# Reading an antibody interface with a DUF951 protein

The target is a small DUF951 domain-containing protein from the Terrabacteria group. Its site spans strands bearing V27, R28 and G41 to P47, plus neighbouring loops.

Target: MYVEIHLGDIVRLRKPHPCGSYEWEVVRLGTDVGLVCQTCGRRVMLPRGVFNKRLKTIIKSAADTDNPADTADE

Starting antibody Fv: VH: QVQLVQSGAEVKKTGSSVKVSCKASGYNFNIHAMHWVRQAPGQALEWMGHFLVKLNIAKYNDKFKGRVTLTVDRSMSTAYMELSSLRSEDTAMYYCKTTIGQGEYWGQGTMVTVSS VL: DIVMTQSPDSLAVSLGERATINCKSSQSLLIPGTSASYLTWYQQKPGQPPKLLIYWADTRASGVPDRFSGSGSGTDFTLTISSLQAEDVAVYYCQNDDESSNTFGQGTKVEIK

Backbone model:
């Protein structure tokens, strides 16, 4: 199943980061996908194919907000 | 805007403890980790540990062998770093930092000076 | 631990000229399956906390001017300031930002010639 991804999207992956979190922000798109762990702040790069296989869902689309930070209610 | 404001400079004797605070504003404190990093004068940065506020879990650099304790006060949006059994080599600038999206935000630093 | 070695230790460059800083890691920082590396660059001015410039060897952080660029892969990395400005006088650090290791280079001081 193809799912379109945008910068600033918050995604859930099927496997957790070693810190225990499943949620990531997409911060770079290209041949590979750049992610920031929403819990620990670790910056991780995944090959596009690996990302596609691990993607479970888009929790929050960047198209639904004009602020990529979780503190949008400032 | 995101802001991290740290407590003031400390002068301590060897063998004592220091507790540095980092008060956060401008973001959701309850979901982003707080990292602690130090820098001895003229030296490179050294990661001390992080507190995963969302999960209420601390992780430490093993180099410190249990001398570091990280805690938070959610009601005050404040993180704390306590370093015990102080040594002269613990003299350093101590920073808190957080990562939010593509941004990285640092406190102004807290100088801790350890002397005999 | 992975040792990060910068060169030179100190660099003097005329305003508007190119500054080049090298960083070498004792082990590869290549991210498996990608062309990217876990290499980060920081700028630090006196009395200030470090400022993130570059991560993944070549990705500019938010708000960083275009004159800053990173290159290299694996073990050999370069930070380039294409046209040095007065506000770029600082110490620059490379960092191994791999999950299993987190070490910094010794720093490179950049000054106006």
């Amino acid at each position: 199943m193809y799912v379109e991804i945008h910068l600033g999207d918050i995604v859930r992956l099927r496997k957790p980061h070693p810190c225990g979190s499943y949620e990531w922000e997409v911060v770079r798109l290209g041949t590979d996908v750049g992610l920031v762990c929403q819990t620990c702040g670790r910056r991780v790069m995944l090959p596009r194919g690996v990302f596609n296989k691990r993607l479970k869902t888009i929790i929050k689309s960047a198209a639904d907000t004009d602020n990529p930070a979780d503190t949008a209610d400032e | 805007q995101v802001q991290l404001v740290q407590s003031g400079a400390e002068v301590k004797k060897t063998g004592s403890s220091v507790k540095v605070s980092c008060k956060a504003s401008g973001y959701n404190f309850n979901i982003h980790a707080m990292h602690w990093v130090r820098q001895a004068p003229g030296q490179a940065l050294e990661w001390m540990g992080h507190f995963l506020v969302k999960l209420n879990i601390a992780k430490y650099n093993d180099k410190f062998k249990g001398r570091v304790t990280l805690t938070v006060d959610r009601s005050m949006s404040t993180a704390y770093m306590e370093l015990s059994s102080l040594r002269s080599e613990d003299t350093a600038m101590y920073y808190c930092k957080t990562t939010i999206g593509q941004g990285e935000y640092w406190g102004q630093g807290t100088m801790v000076t350890v002397s005999s | 631990d992975i040792v990060m070695t910068q060169s030179p230790d100190s660099l003097a460059v005329s305003l508007g000229e190119r500054a080049t800083i090298n960083c070498k890691s004792s082990q590869s920082l290549l991210i498996p399956g990608t062309s990217a590396s876990y290499l980060t660059w920081y700028q630090q001015k006196p009395g200030q906390p470090p400022k993130l410039l570059i991560y993944w060897a070549d990705t500019r952080a938010s708000g960083v001017p275009d004159r800053f660029s990173g290159s290299g892969s694996g073990t050999d990395f370069t930070l380039t300031i294409s046209s040095l400005q007065a506000e770029d006088v600082a110490v620059y650090y490379c960092q191994n930002d791999d999950e299993s290791s987190n070490t910094f280079g010794q720093g490179t001081k950049v000054e106006i010639k």

Numbering runs sequentially along each chain, and residues with no heavy-chain or light-chain label belong to the target. All structures and binding changes here are predictions, not measurements. Each variant is built on the running best and compared with it.

## Heavy-chain K54S and I100R, light-chain E99Y

Q: Heavy-chain K54 forms a salt bridge with E23, heavy-chain I100 has no steady contact, and light-chain E99 hydrogen-bonds to H17 and lies against R42. What follows from changing them?

A: Computed binding holds about level, so the starting design stays. Serine hydrogen-bonds to T39, arginine grazes the target's tail, and tyrosine covers H17, P18, C19 and R42. Gains and losses may cancel.

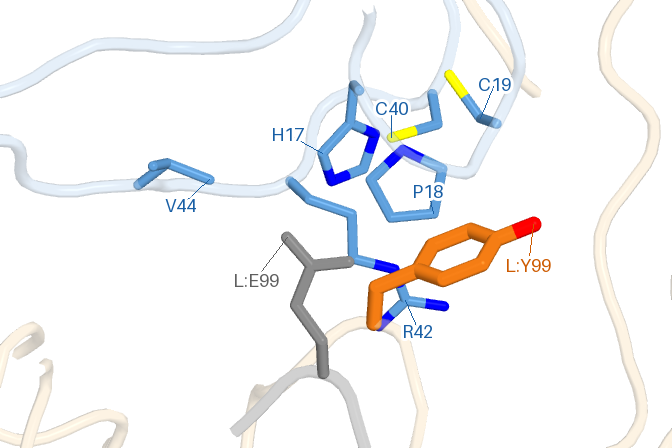
Light-chain E99Y near H17, P18, C19 and R42, with the old side chain gray, the new orange and the target blue. Throughout, dashed lines are the polar contacts of just the one model drawn; a bond that most other predictions lack is treated as absent in the text.

## Heavy-chain A33S and T99F, light-chain Y38F

Q: Heavy-chain A33 touches T39 and C40, heavy-chain T99 rests on G41, and light-chain Y38 meets V44. How do serine and two phenylalanines fare?

A: Computed binding goes down. Serine adds a hydrogen bond and the heavy-chain phenylalanine reaches C40, but the light-chain ring leaves V44 and CDR-H2 loses packing. Added bulk may nudge the loops apart.

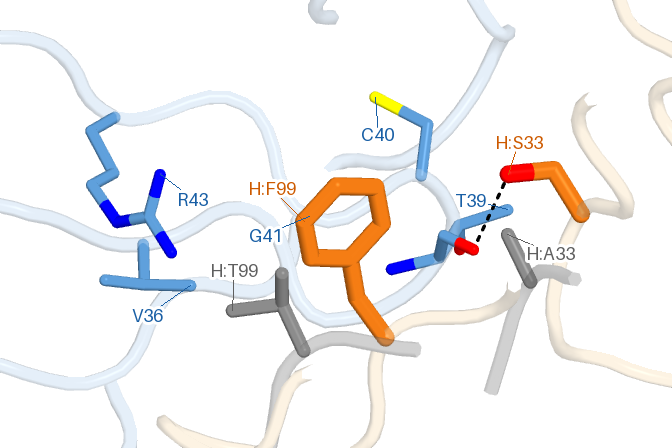
Heavy-chain A33S and T99F near T39, C40 and G41.

## Heavy-chain L52D, light-chain D97V

Q: Heavy-chain L52 sits against T39 and C40, while light-chain D97 pairs with R42 and R43. What if one site gains a charge and the other loses one?

A: Down goes computed binding. The predicted placement is too uncertain to read contacts from, though losing both hydrophobic packing and salt bridges is a plausible cause.

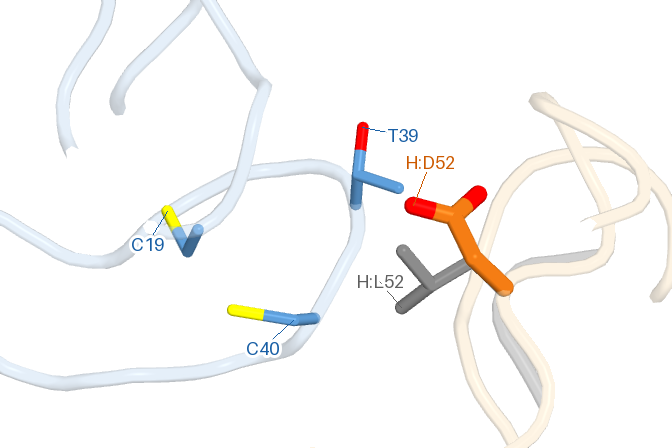
Heavy-chain L52D near C19, T39 and C40.

## Heavy-chain Q102T, light-chain E99Y

Q: Heavy-chain Q102 touches V27, and light-chain E99 contacts H17 and R42. What do threonine and tyrosine do together?

A: Computed binding goes up, making this the running best. Threonine retains V27, tyrosine spreads across H17, P18, C19 and R42, and light-chain N102 hydrogen-bonds to R42. Broader loop coverage probably helps, but neither mutation is tested alone.

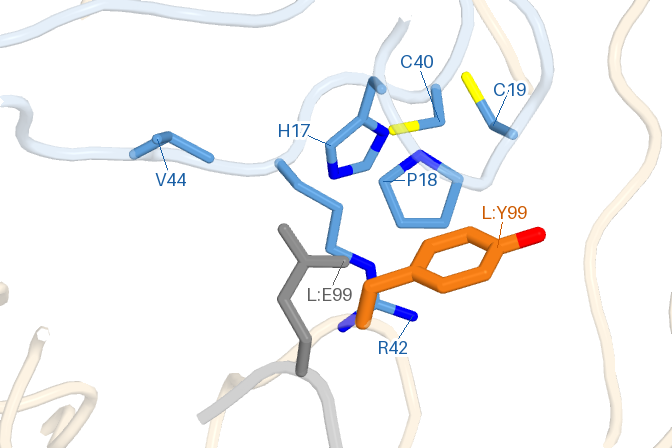
Light-chain E99Y beside H17, P18, C19 and R42.

## Light-chain I31V, Y38F and D97F

Q: Light-chain I31 contacts M45, light-chain Y38 skims R43 to M45, and light-chain D97 pairs with R42 and R43. Where does this hydrophobic set lead?

A: Computed binding goes down sharply. Valine keeps M45 and the phenylalanines meet V44 and R42, but the salt bridges disappear. Leaving the arginines without that acid is the likeliest cost.

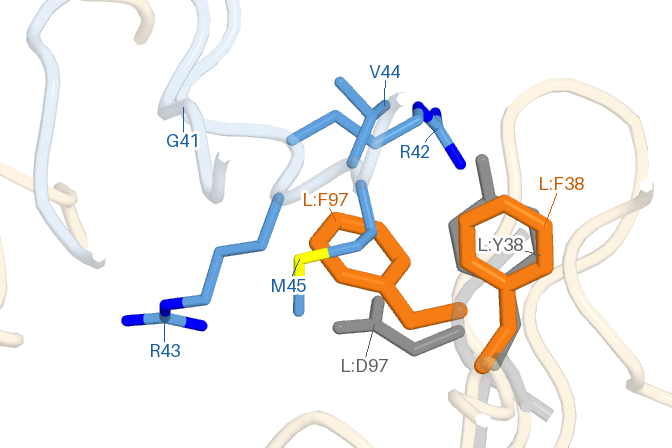
Light-chain D97F and Y38F near R42, R43 and V44.

## Light-chain Y99Q and N102Y

Q: Light-chain Y99 covers H17 to C19 and R42, and light-chain N102 hydrogen-bonds to R42. What happens when the tyrosine changes places?

A: This sends computed binding down. Glutamine holds only R42, which the new tyrosine merely brushes. The relocated ring apparently cannot replace the loop coverage.

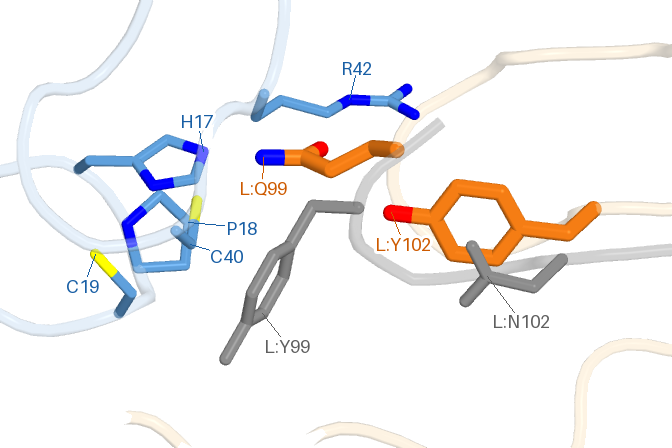
Light-chain Y99Q and N102Y near H17, P18 and R42.

## Light-chain I31T, G33I and Y99W

Q: Light-chain I31 lies on M45, light-chain G33 grazes D32 and P47, and light-chain Y99 spans the H17 loop and R42. How does this trio compare?

A: Computed binding goes down. Threonine lets go of M45, isoleucine makes only glancing contacts, and tryptophan keeps the loop but loses R42. Either loss could matter.

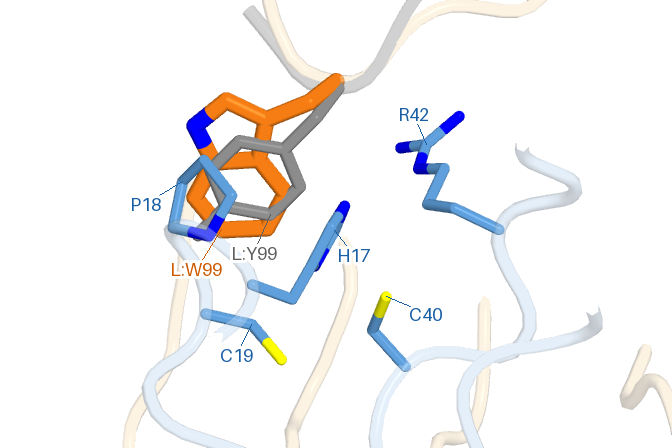
Light-chain Y99W near H17, P18, C19 and R42.

## Light-chain S100Y

Q: Light-chain S100, in CDR-L3, has no steady target contact. What does tyrosine change?

A: With this single mutation computed binding goes up, and it joins the running best. The tyrosine settles against P18, and heavy-chain L52 reaches C19. Aromatic rings pack well on proline, which probably outweighs the lost hydrogen bond from light-chain N102.

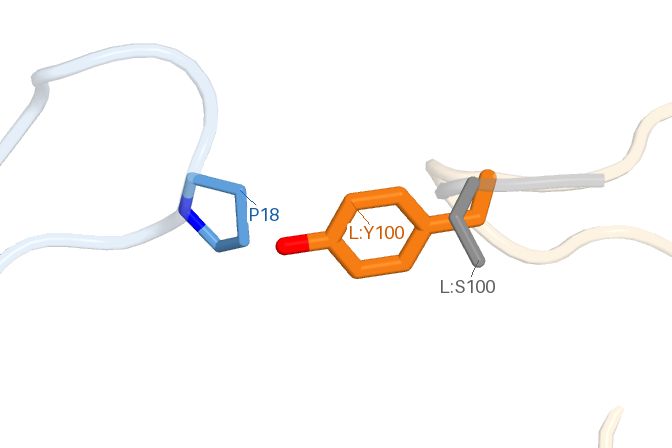
Light-chain S100Y beside P18.

## Light-chain D58S, T59S and Y99N

Q: Light-chain D58 and T59 engage R28 by a salt bridge and a hydrogen bond, while light-chain Y99 covers the H17 loop and R42. How do smaller polar residues perform?

A: Computed binding goes down. The salt bridge vanishes, though the hydrogen bond survives. Asparagine bonds to H17 and touches P18 but misses C19 and R42, so reduced coverage may contribute.

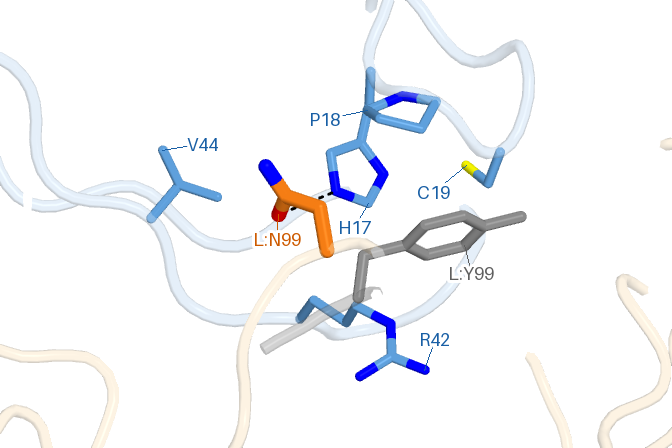
Light-chain Y99N near H17, P18, C19 and R42.

## Heavy-chain T99V

Q: Heavy-chain T99 rests on G41. Does swapping its hydroxyl for a methyl matter?

A: Computed binding scarcely moves, and threonine stays. The similarly shaped valine also rests on G41, suggesting that fit matters more than the hydroxyl.

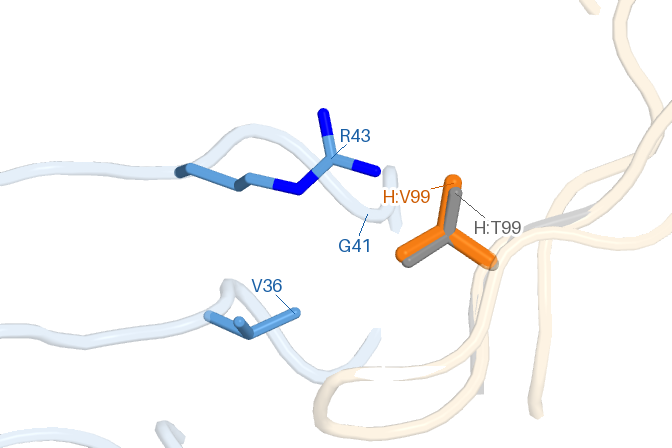
Heavy-chain T99V near V36, G41 and R43.

## Light-chain A36Y

Q: Light-chain A36, in CDR-L1, touches M45. What comes of a much larger side chain?

A: Computed binding is essentially unchanged, so the running best stands. Tyrosine keeps M45 and hydrogen-bonds to R28, but neighbours lose packing and light-chain D58 loses its salt bridge. It seems an even trade.

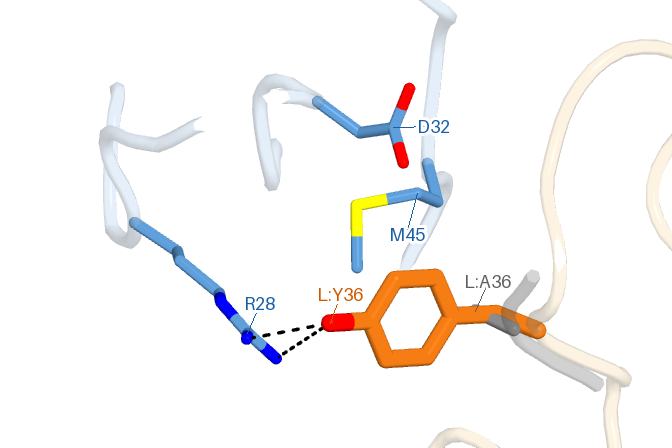
Light-chain A36Y near R28, D32 and M45.

## Light-chain Y55S and T59I

Q: Light-chain Y55, in the framework, lies against R43, and light-chain T59 hydrogen-bonds to R28. What do serine and isoleucine bring?

A: Computed binding stays about the same, and neither is kept. Serine hydrogen-bonds to R43, isoleucine leans on R28, and the light-chain D58 salt bridge lapses. These arginines appear to accept either kind of contact here.

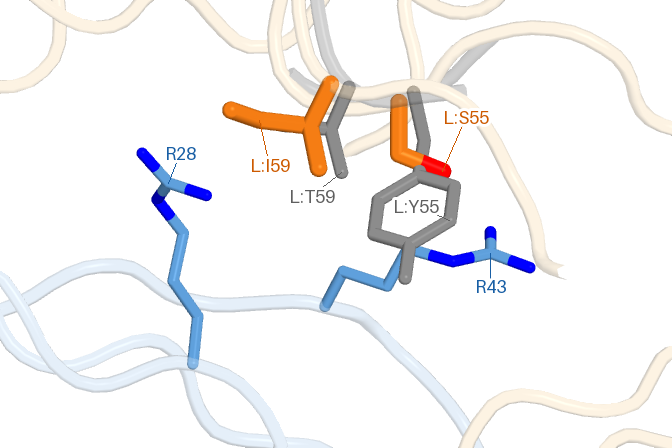
Light-chain Y55S and T59I near R28 and R43.

## Light-chain G33L and Y38M

Q: Light-chain G33 skims D32 and P47, and light-chain Y38 lightly touches R43 to M45. How do flexible hydrophobic residues compare?

A: Computed binding remains level, and both are set aside. Leucine meets P47 and methionine meets R43, perhaps offset by the loss of the light-chain D58 salt bridge.

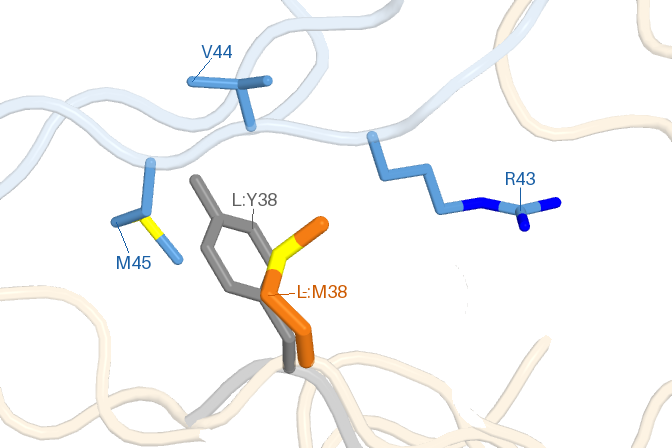
Light-chain Y38M near R43, V44 and M45.

## Heavy-chain I31T and L55I, light-chain A36G

Q: Heavy-chain I31 grazes Q38, T39 and D70, heavy-chain L55 contacts G20 and T39, and light-chain A36 touches M45. What is their joint effect?

A: Computed binding goes up, and all three are carried forward. The new residues themselves touch less, but heavy-chain K54 reaches T39, light-chain T34 reaches L46, and light-chain Y38 hydrogen-bonds to the M45 backbone. Other contacts drop away, including the R28 salt bridge. The antibody may seat better overall, though no single mutation can take the credit.

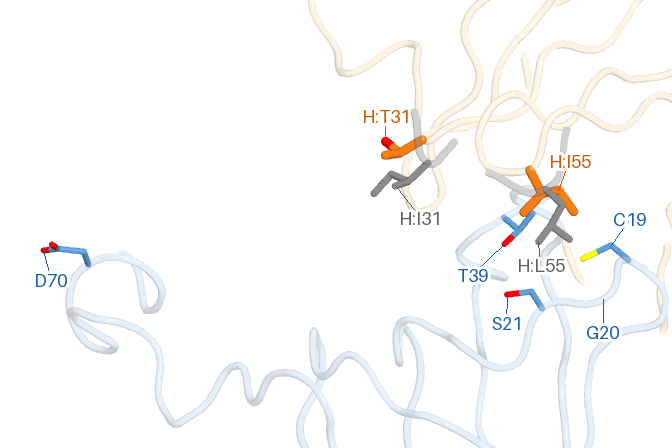
Heavy-chain L55I and I31T near G20, T39 and D70.

## Heavy-chain L52E and T99K

Q: Heavy-chain L52 lies on T39 and C40, and heavy-chain T99 on G41. What do charged replacements do?

A: Computed binding goes down steeply. Glutamate shifts to C19, and heavy-chain I55 also leaves T39. Lysine keeps G41 but brings positive charge near R42 and R43. Repulsion and lost packing probably combine.

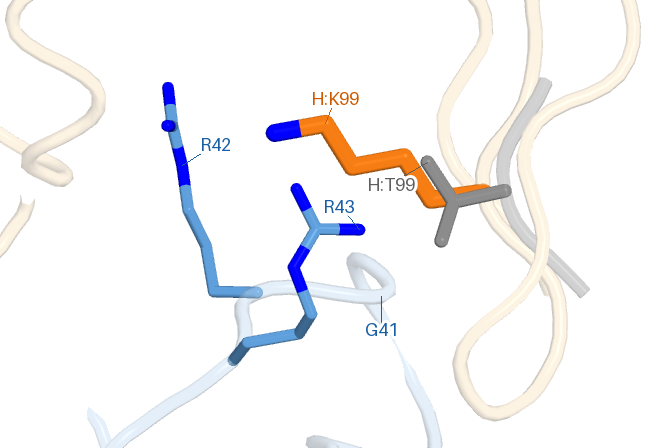
Heavy-chain T99K near G41, R42 and R43.

## Heavy-chain N56D and A58T, light-chain D98K

Q: Heavy-chain N56 and A58 have no steady contacts, and light-chain D98 only brushes R42. Do such peripheral positions count?

A: Computed binding goes down. Their own contacts hardly change, but light-chain Y100 slips off P18. Reversing the charge near R42 may contribute, although the contacts leave the cause unsettled.

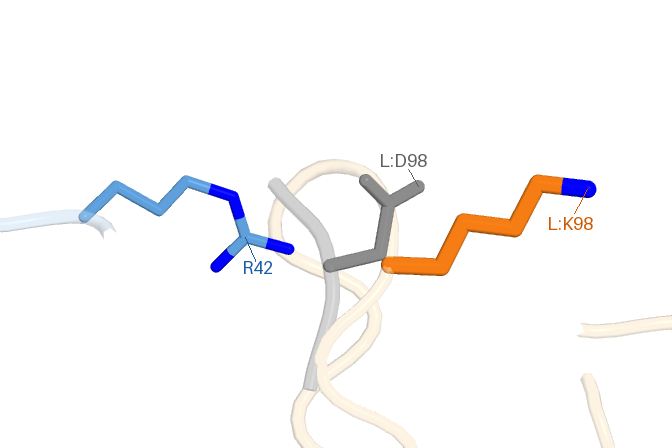
Light-chain D98K near R42.

## Light-chain P32G

Q: Light-chain P32 just grazes P47. What does a more flexible CDR-L1 backbone do?

A: Computed binding barely changes, so proline stays. Light-chain S35 gains a hydrogen bond to D32 while light-chain Y38 loses its bond to M45, plausibly balancing out.

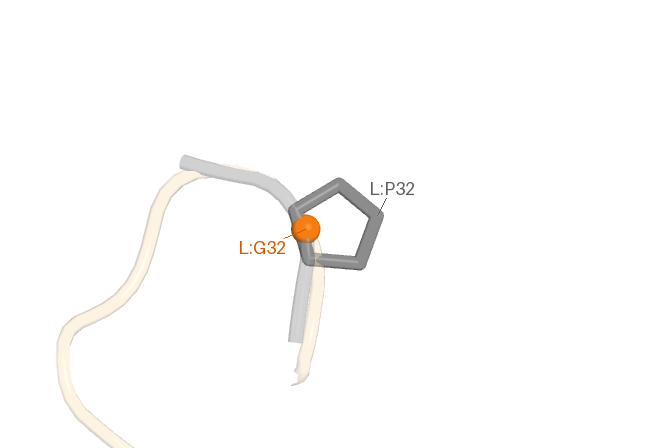
Light-chain P32G, with no target residue close enough to be drawn.

## What the predictions favor

The overall best carries heavy-chain I31T, L55I and Q102T with light-chain A36G, E99Y and S100Y. Its computed binding is far above the start, and its predicted interface is moderately confident.

Final design: VH: QVQLVQSGAEVKKTGSSVKVSCKASGYNFNTHAMHWVRQAPGQALEWMGHFLVKINIAKYNDKFKGRVTLTVDRSMSTAYMELSSLRSEDTAMYYCKTTIGTGEYWGQGTMVTVSS VL: DIVMTQSPDSLAVSLGERATINCKSSQSLLIPGTSGSYLTWYQQKPGQPPKLLIYWADTRASGVPDRFSGSGSGTDFTLTISSLQAEDVAVYYCQNDDYYSNTFGQGTKVEIK

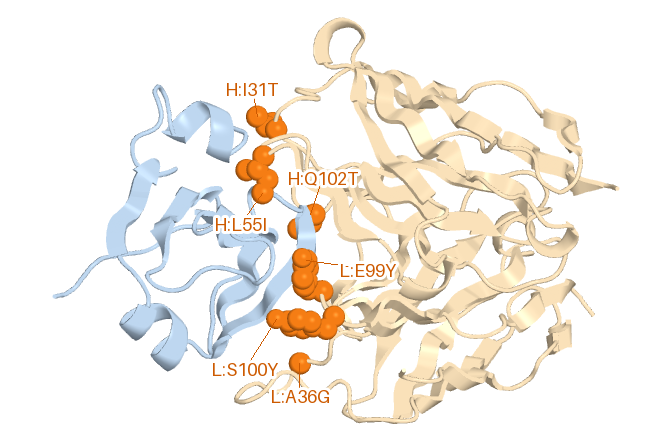
The whole final complex, with the target pale blue, the binder pale orange and side chains that differ from the start as orange spheres.

The predictions favor tyrosines at light-chain 99 and 100 over the H17 to C19 loop, with position 100 the only gain shown in isolation. They favor acids facing the arginines: light-chain D97 for R42 and R43, and heavy-chain E104 for R43. Hydrophobic heavy-chain L52 and I55 cover the T39 region, while threonine or valine at heavy-chain 99 fits G41. Light-chain I31, T34 and W56 pack around M45, though their separate contributions are untested.

The salt bridge to R28 looks dispensable. The changes to avoid, all inferred from combined mutations, are removing the light-chain 97 acid, replacing light-chain Y99, charging heavy-chain 52, and placing lysine near R42 and R43.